Minibinder design against a Streptomyces integrase core domain-containing protein

A tyrosine on a beta strand, flanked by nonpolar side chains and a helix bearing an arginine, was the landmark of the site addressed on this Streptomyces integrase core domain-containing protein. The binder was a 65-residue miniprotein of three helices. All structures and binding changes described here were predicted by a computational model, not observed in experiments.

Target sequence: MRERDITGVTRRKRRSLTRPAKKAVPAHDLIGRDFTAADPGLKLVGDITYIPTDKGWLYLATWLDLATREIVGYSMADHHRASLVVDALTMAAGRGRLQTGCIVHSDRGAEYTSDELRREISRLGLRQSMG

Starting binder sequence: MSEKEAMAKVRKKVRKYVRVMRKKGASEAEIKAAFKKHIRKAFAKYDNSEEAFEELMEELREALR

Folding the sequences together gives this model.
Amino acid sequence: MRERDITGVTRRKRRSLTRPAKKAVPAHDLIGRDFTAADPGLKLVGDITYIPTDKGWLYLATWLDLATREIVGYSMADHHRASLVVDALTMAAGRGRLQTGCIVHSDRGAEYTSDELRREISRLGLRQSMG
Amino acid sequence: MSEKEAMAKVRKKVRKYVRVMRKKGASEAEIKAAFKKHIRKAFAKYDNSEEAFEELMEELREALR
């Protein structure tokens, strides 16, 4: 009946400039306390490191393979938008480091709760997890 | 997006870093030292990061040429 009209709140997205904790729906925790994996490409953990510089922040996103303990994808930027973590994941995928159904686990940071990452995870046939 | 495209984006960011540091008057040696310090600090929590580190250092060397 009136399903599309509900999204007429598009104007309220302006709050993303002022409201830090809104709109994101975190993924469920798919790994619990099991931070082990039998084979490469089954479980990854994501992280973002912030490095102050004279110009500002340098951001580095990484995806760690829990079987090999290697960084299988990384990305750098002078911003912390969702593309930072997406680009790192795309690198891992393009290098053949991911199996279909791989669990990609992270905290609930805004970069990870983004629609952009969710879409890429879906496109790659992966499963998102958050702790 | 392919791995090739992902690496191209990394390369672009490293080149931007070099460009900015040169505008600030940094020498090549200063640019290398600062970049290395930042990446080592970022990778300090990961014991096994040698391949990624060397990859980034190679991109820096290329950007400085």

Each trial mutated the working design, meaning the best binder so far, and was compared with it.

Trial 1, p.Glu55Met/p.Glu62Lys, was predicted to bind more weakly and was not kept. Binder Glu55, in helix 3, had hydrogen-bonded to target Tyr74 and formed a salt bridge with target Arg95, while binder Glu62 had no steady partner. The variant could not be placed reliably. Methionine lacks the carboxylate for those bonds, a plausible cause, although the two mutations were not separated.

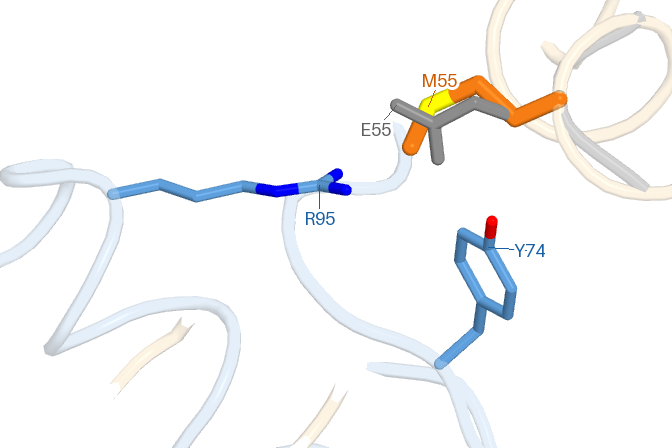
The p.Glu55Met mutation beside target Tyr74 and Arg95, with the old side chain gray, the new one orange and target residues blue. The close-ups each come from a single predicted structure, whose polar contacts are dashed; a bond that most other predictions lack is treated as absent in the text.

Trial 2, p.Leu56Asp, was far less likely to bind, by the model. The helix 3 leucine had rested against target Tyr74, and with aspartate no dependable binding mode emerged. A charge pressed against an aromatic ring probably lost water without gaining a partner.

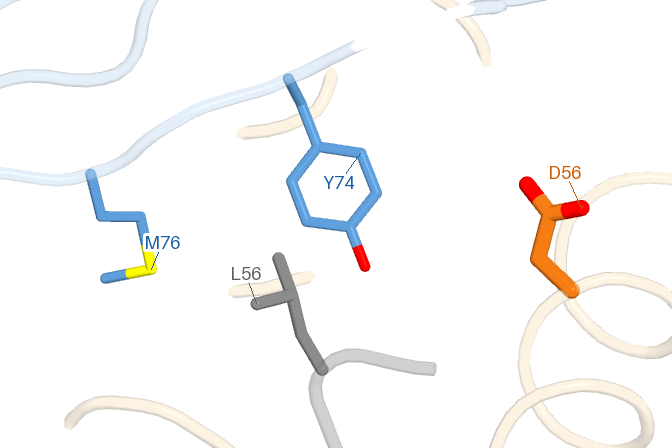
The p.Leu56Asp mutation with target Tyr74 and Met76.

In trial 3, p.Lys24Pro scored below the working design. This helix 1 lysine had only grazed target Asp54 and Lys55, yet the variant's placement was uncertain. Such light contact explained little; proline, which lacks a backbone amide hydrogen, may have disturbed the helix.

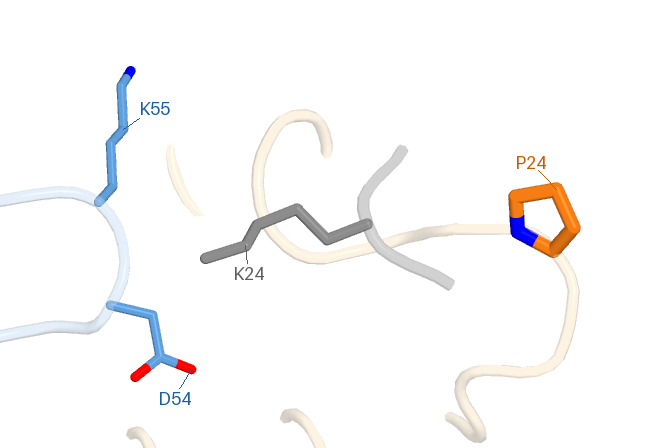
The p.Lys24Pro mutation near target Asp54 and Lys55.

Trial 4 introduced p.Lys9Tyr, and predicted binding weakened. From helix 1, the lysine had formed a salt bridge with target Asp87. A bulky, neutral tyrosine could not reproduce that pairing, which may be why the model found no convincing complex.

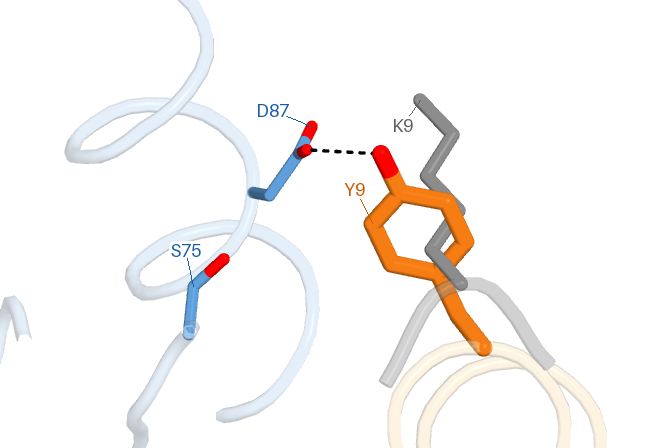
The p.Lys9Tyr mutation with target Ser75 and Asp87.

Trial 5, p.Val10Ile, scored about level with the working design and was not adopted. The helix 1 valine had touched target Tyr74, and isoleucine reached target Met91 as well. There seemed to be room for another carbon, but no clear reward for it.

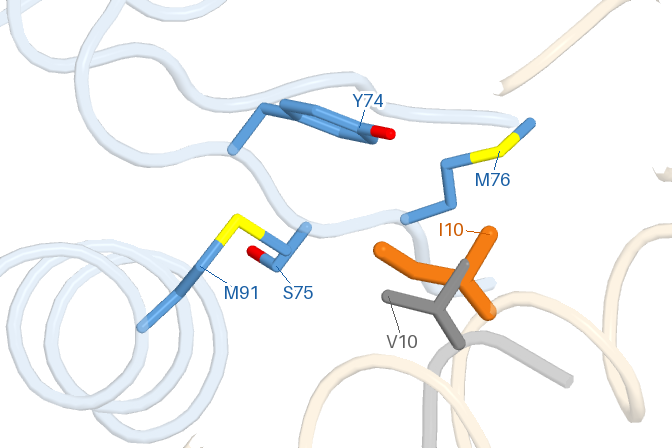
The p.Val10Ile mutation among target Tyr74, Ser75, Met76 and Met91.

With p.Glu55Leu, trial 6 was predicted to bind much more weakly. Leucine could neither hydrogen-bond to target Tyr74 nor pair with target Arg95, and the binder had no well-defined position. Made alone, this mutation suggested that the site needed glutamate's polar end and would not settle for a nonpolar chain.

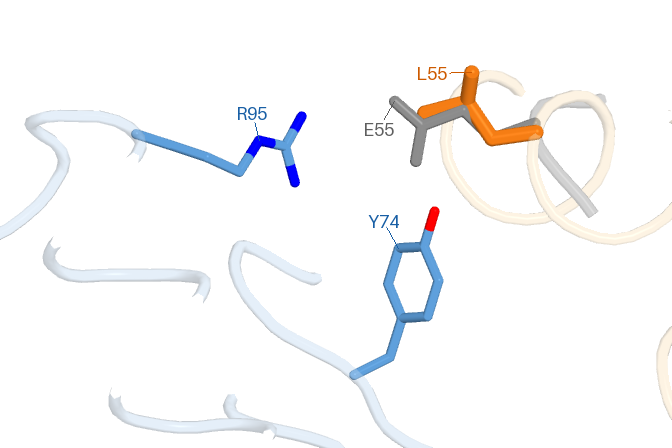
The p.Glu55Leu mutation facing target Tyr74 and Arg95.

Trial 7, p.Ala6Ser/p.Phe35Asp, scored far below the working design. Binder Ala6 in helix 1 had lain against target Met91, and binder Phe35 in helix 2 against target Met76. No trustworthy complex resulted. Both mutations put polar groups beside methionines, and losing the phenylalanine may also have loosened the binder's core, but their shares were unknown.

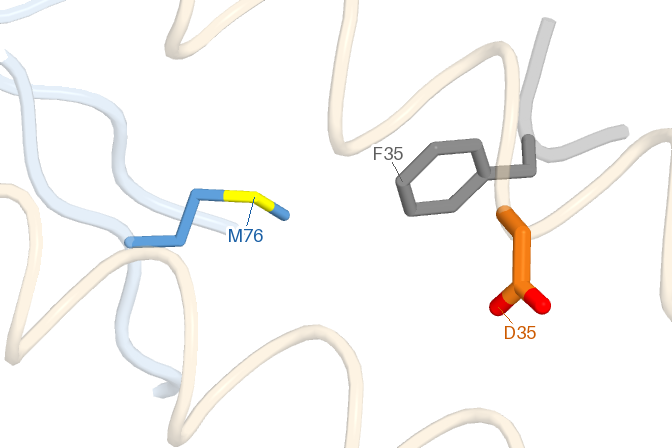
The p.Phe35Asp mutation beside target Met76.

For trial 8, p.Glu3Asn/p.Lys9Arg/p.Glu55Arg, the model made binding far less likely. Binder Glu3, in helix 1, and Glu55 had both paired with target Arg95, and binder Lys9 with target Asp87. The variant's docking was unresolved. Arginine preserved the charge at position 9, so the likelier trouble was removing both acids from target Arg95 and setting a positive charge beside it.

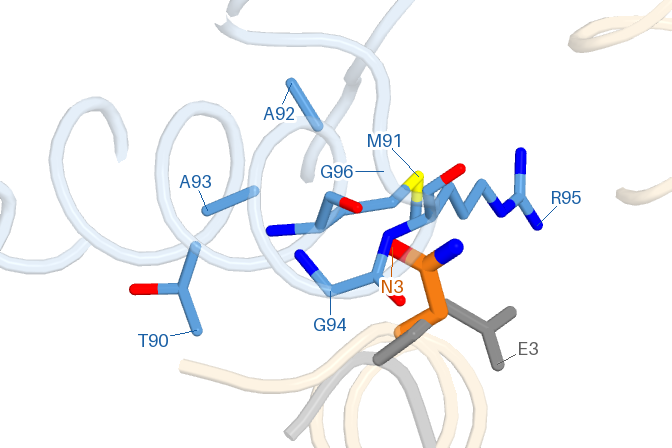
The p.Glu3Asn mutation by the target stretch from Thr90 to Gly96, including Arg95.

Trial 9, p.Lys13Val/p.Lys16Glu, was predicted to bind more tightly and became the working design. In helix 1, binder Lys13 had contacted target Met76 and Ala77; valine kept only Met76. Binder Lys16 had a salt bridge with target Asp78, whereas the glutamate merely brushed target Lys55. Elsewhere, binder Glu3 gained target Met91 and binder Phe35 left target Met76. A compact nonpolar residue may have suited that methionine better than lysine, but the contacts did not clearly explain the gain, and neither mutation was tested alone.

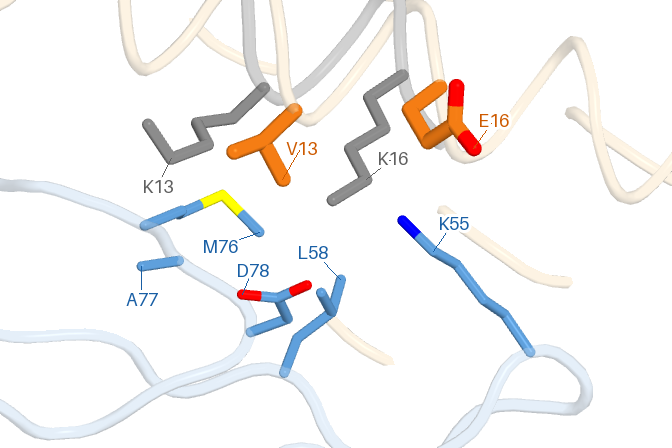
The p.Lys13Val/p.Lys16Glu mutations with target Lys55, Leu58, Met76, Ala77 and Asp78.

Trial 10, p.Glu3Gln/p.Asn48Leu, fell far below the working design in predicted binding. Binder Glu3 had lain along target Met91, Gly94 and Arg95, pairing with the arginine. Binder Asn48, in the loop before helix 3, had touched target Arg69 and Glu70, with a backbone-to-backbone hydrogen bond to Arg69. The model could not position the variant with assurance. Glutamine kept the shape but lost the charge, and leucine may have altered the loop; either could have been responsible.

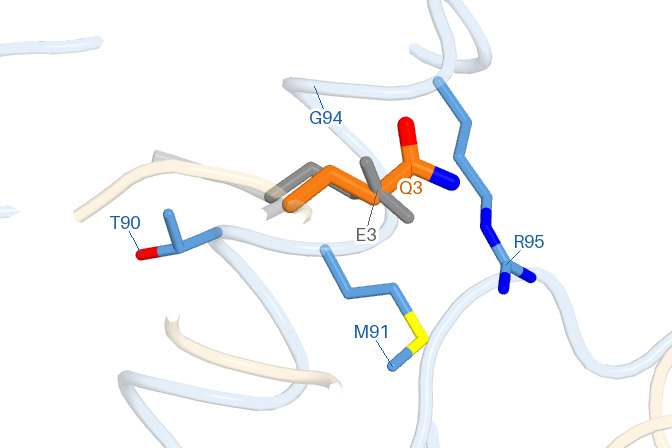
The p.Glu3Gln mutation with target Thr90, Met91, Gly94 and Arg95.

In trial 11, p.Glu3Ala/p.Val10Asn/p.Val13Leu was much less likely to bind, by the model. Alanine removed an acid from target Arg95, asparagine replaced a nonpolar contact with target Tyr74 and Ser75, and leucine enlarged the residue facing target Met76. With no reliable complex to inspect, these effects could not be disentangled.

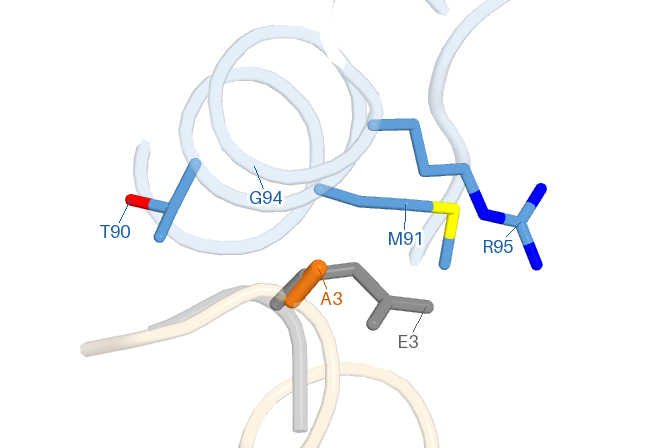
The p.Glu3Ala mutation near target Thr90, Met91, Gly94 and Arg95.

Trial 12 combined p.Glu3Arg/p.Glu55Asp/p.Leu56Met and scored well below the working design. Again the binder's placement was doubtful. The shorter acid at 55 and the more flexible residue at 56, where leucine had met target Tyr74 and Met76, were chemically mild changes. Turning a partner of target Arg95 into another arginine was the stronger suspect, though it was not isolated.

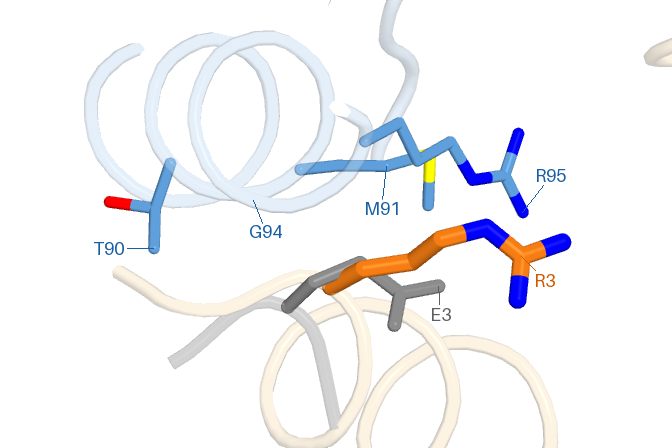
The p.Glu3Arg mutation with target Thr90, Met91, Gly94 and Arg95.

Much weaker binding was predicted for trial 13, p.Met7Lys/p.Lys9Leu/p.His38Val. Binder Met7 had lightly touched target Tyr74, Met91 and Arg95, while lysine found no lasting partner. Binder Leu9 traded the salt bridge with target Asp87 for contact with target Thr90 and Met91. In helix 2, binder His38 had met target Ile51 and Thr53 and hydrogen-bonded to the backbone of target Pro52; valine lacked that bond and touched target Ile51, Leu58 and Met76. The binder shifted, and its Glu3 stopped nestling against the target helix. New nonpolar contacts apparently did not compensate for the lost polar anchors.

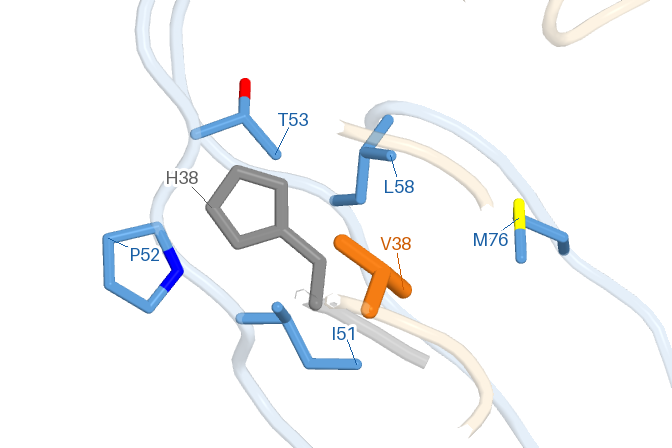
The p.His38Val mutation among target Ile51, Pro52, Thr53, Leu58 and Met76.

Trial 14, p.Ala6Val/p.Glu55Asp/p.Leu56Ile, scored above the working design and replaced it. Where binder Ala6 had touched only target Met91, valine also reached target Asp87 and Thr90, perhaps filling the space along that helix better. Binder Asp55 kept the bonds to target Tyr74 and Arg95, and binder Ile56 stayed on Tyr74 but lost target Met76. Elsewhere, binder Val13 gained target Ala77, binder Asn48 formed a backbone hydrogen bond with target Ile71, and binder Val10 left Tyr74. The credit belonged to the combination.

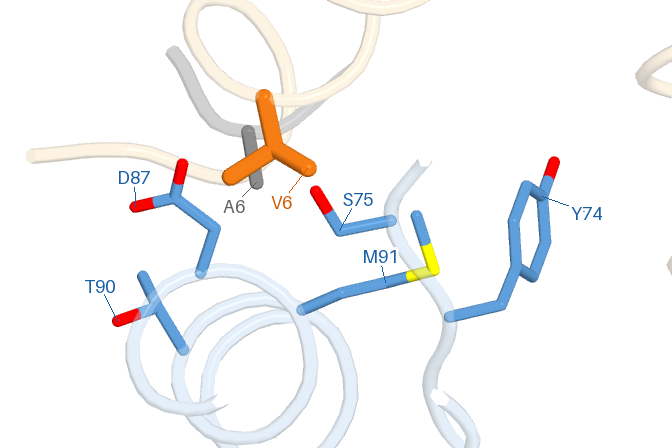
The p.Ala6Val mutation with target Tyr74, Ser75, Asp87, Thr90 and Met91.

Trial 15, p.Tyr46Asn, was less likely to bind, by the model. This loop tyrosine had hydrogen-bonded to target Asp47 and Thr62 and leaned on target Thr62 and Ile71. Asparagine touched target Leu64 and Ile71 but made neither bond. Nearby, binder Lys45 lost a hydrogen bond to target Thr49, and binder Asn48 moved its backbone bonding from target Ile71 toward Thr68 and Arg69. The ring probably supplied both nonpolar surface and the reach its hydroxyl needed.

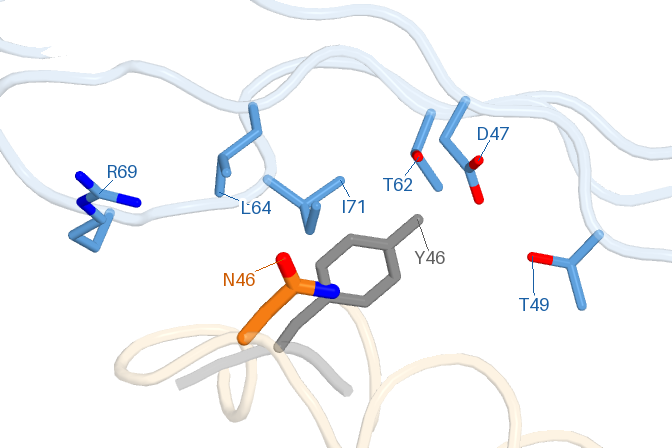
The p.Tyr46Asn mutation with target Asp47, Thr49, Thr62, Leu64, Arg69 and Ile71.

In trial 16, p.Asp55Glu was predicted to bind more tightly and was carried forward. The restored glutamate made the same interactions with target Tyr74 and Arg95 as aspartate, while binder Asn48 lost its backbone bond to target Ile71. Contacts thus did not explain the gain; glutamate's longer reach or greater helix preference might have. The result also suggested that trial 14 owed its improvement to binder Val6, Ile56 or both.

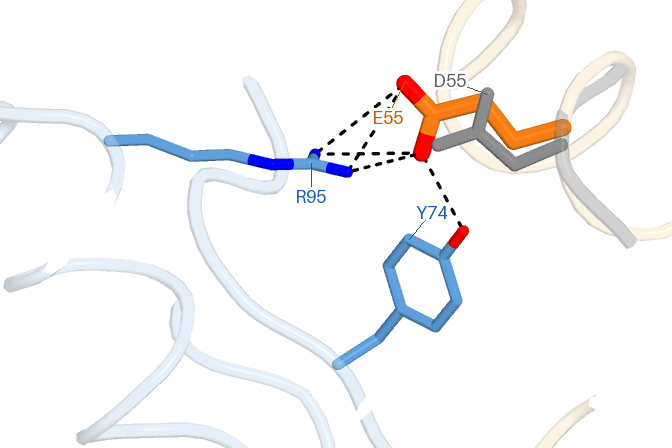
The p.Asp55Glu mutation beside target Tyr74 and Arg95.

Trial 17, p.Met21Val, scored below the working design and was dropped. The helix 1 methionine had rested on target Asp54. Valine touched target Lys55 instead, and binder Tyr17 lost its own contact with that lysine. The shorter, branched side chain may have fitted this target loop less well.

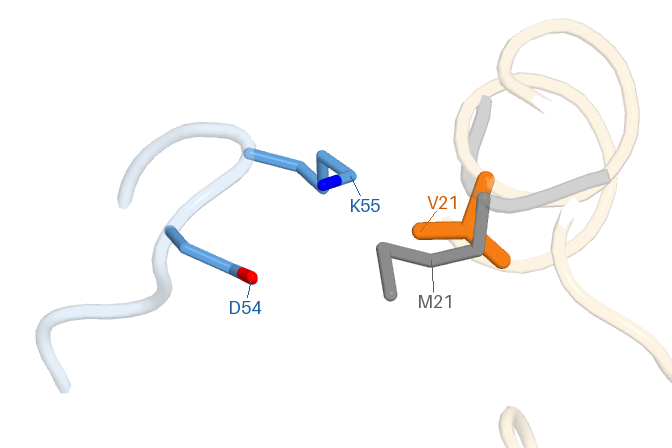
The p.Met21Val mutation by target Asp54 and Lys55.

The best design overall came from trial 16 and differed from the start by p.Ala6Val/p.Lys13Val/p.Lys16Glu/p.Leu56Ile. It was predicted to bind far more tightly than the starting binder, with a confidently modelled interface.

Final binder sequence: MSEKEVMAKVRKVVREYVRVMRKKGASEAEIKAAFKKHIRKAFAKYDNSEEAFEEIMEELREALR

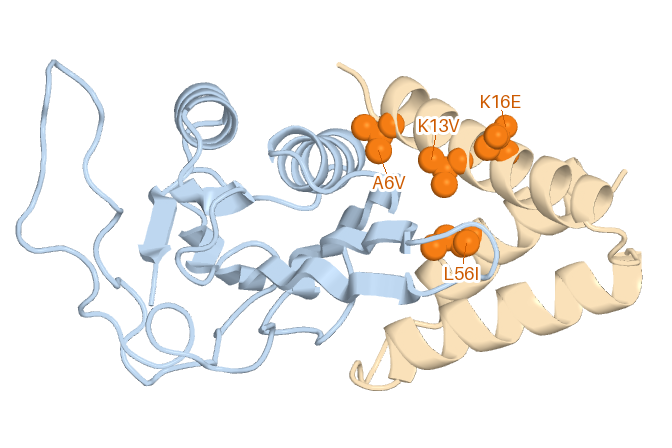
The whole final complex, with the target pale blue, the binder pale orange and side chains that differ from the start as orange spheres.

The predictions favored an interface organized around target Tyr74 and Arg95. Binder position 55 needed an acid to engage both, preferably glutamate, and position 56 a nonpolar residue such as isoleucine against the ring. Glutamate at binder position 3 gave Arg95 another partner; every variant lacking it fared much worse, though all carried other mutations. Along helix 1, the model favored compact nonpolar residues at 6, 10 and 13, facing the target surface around Met76 and Met91, and lysine at 9 for target Asp87. It preferred tyrosine to asparagine at 46, by target Thr62 and Ile71, and methionine to valine at 21, by target Asp54. Binder His38 and Phe43 held the strands around target Ile51 and Leu60, but neither was tested alone. The changes to avoid, by these predictions, were removing or reversing the negative charges around target Arg95, putting charged or polar groups at the nonpolar contacts, and placing proline at position 24 of helix 1.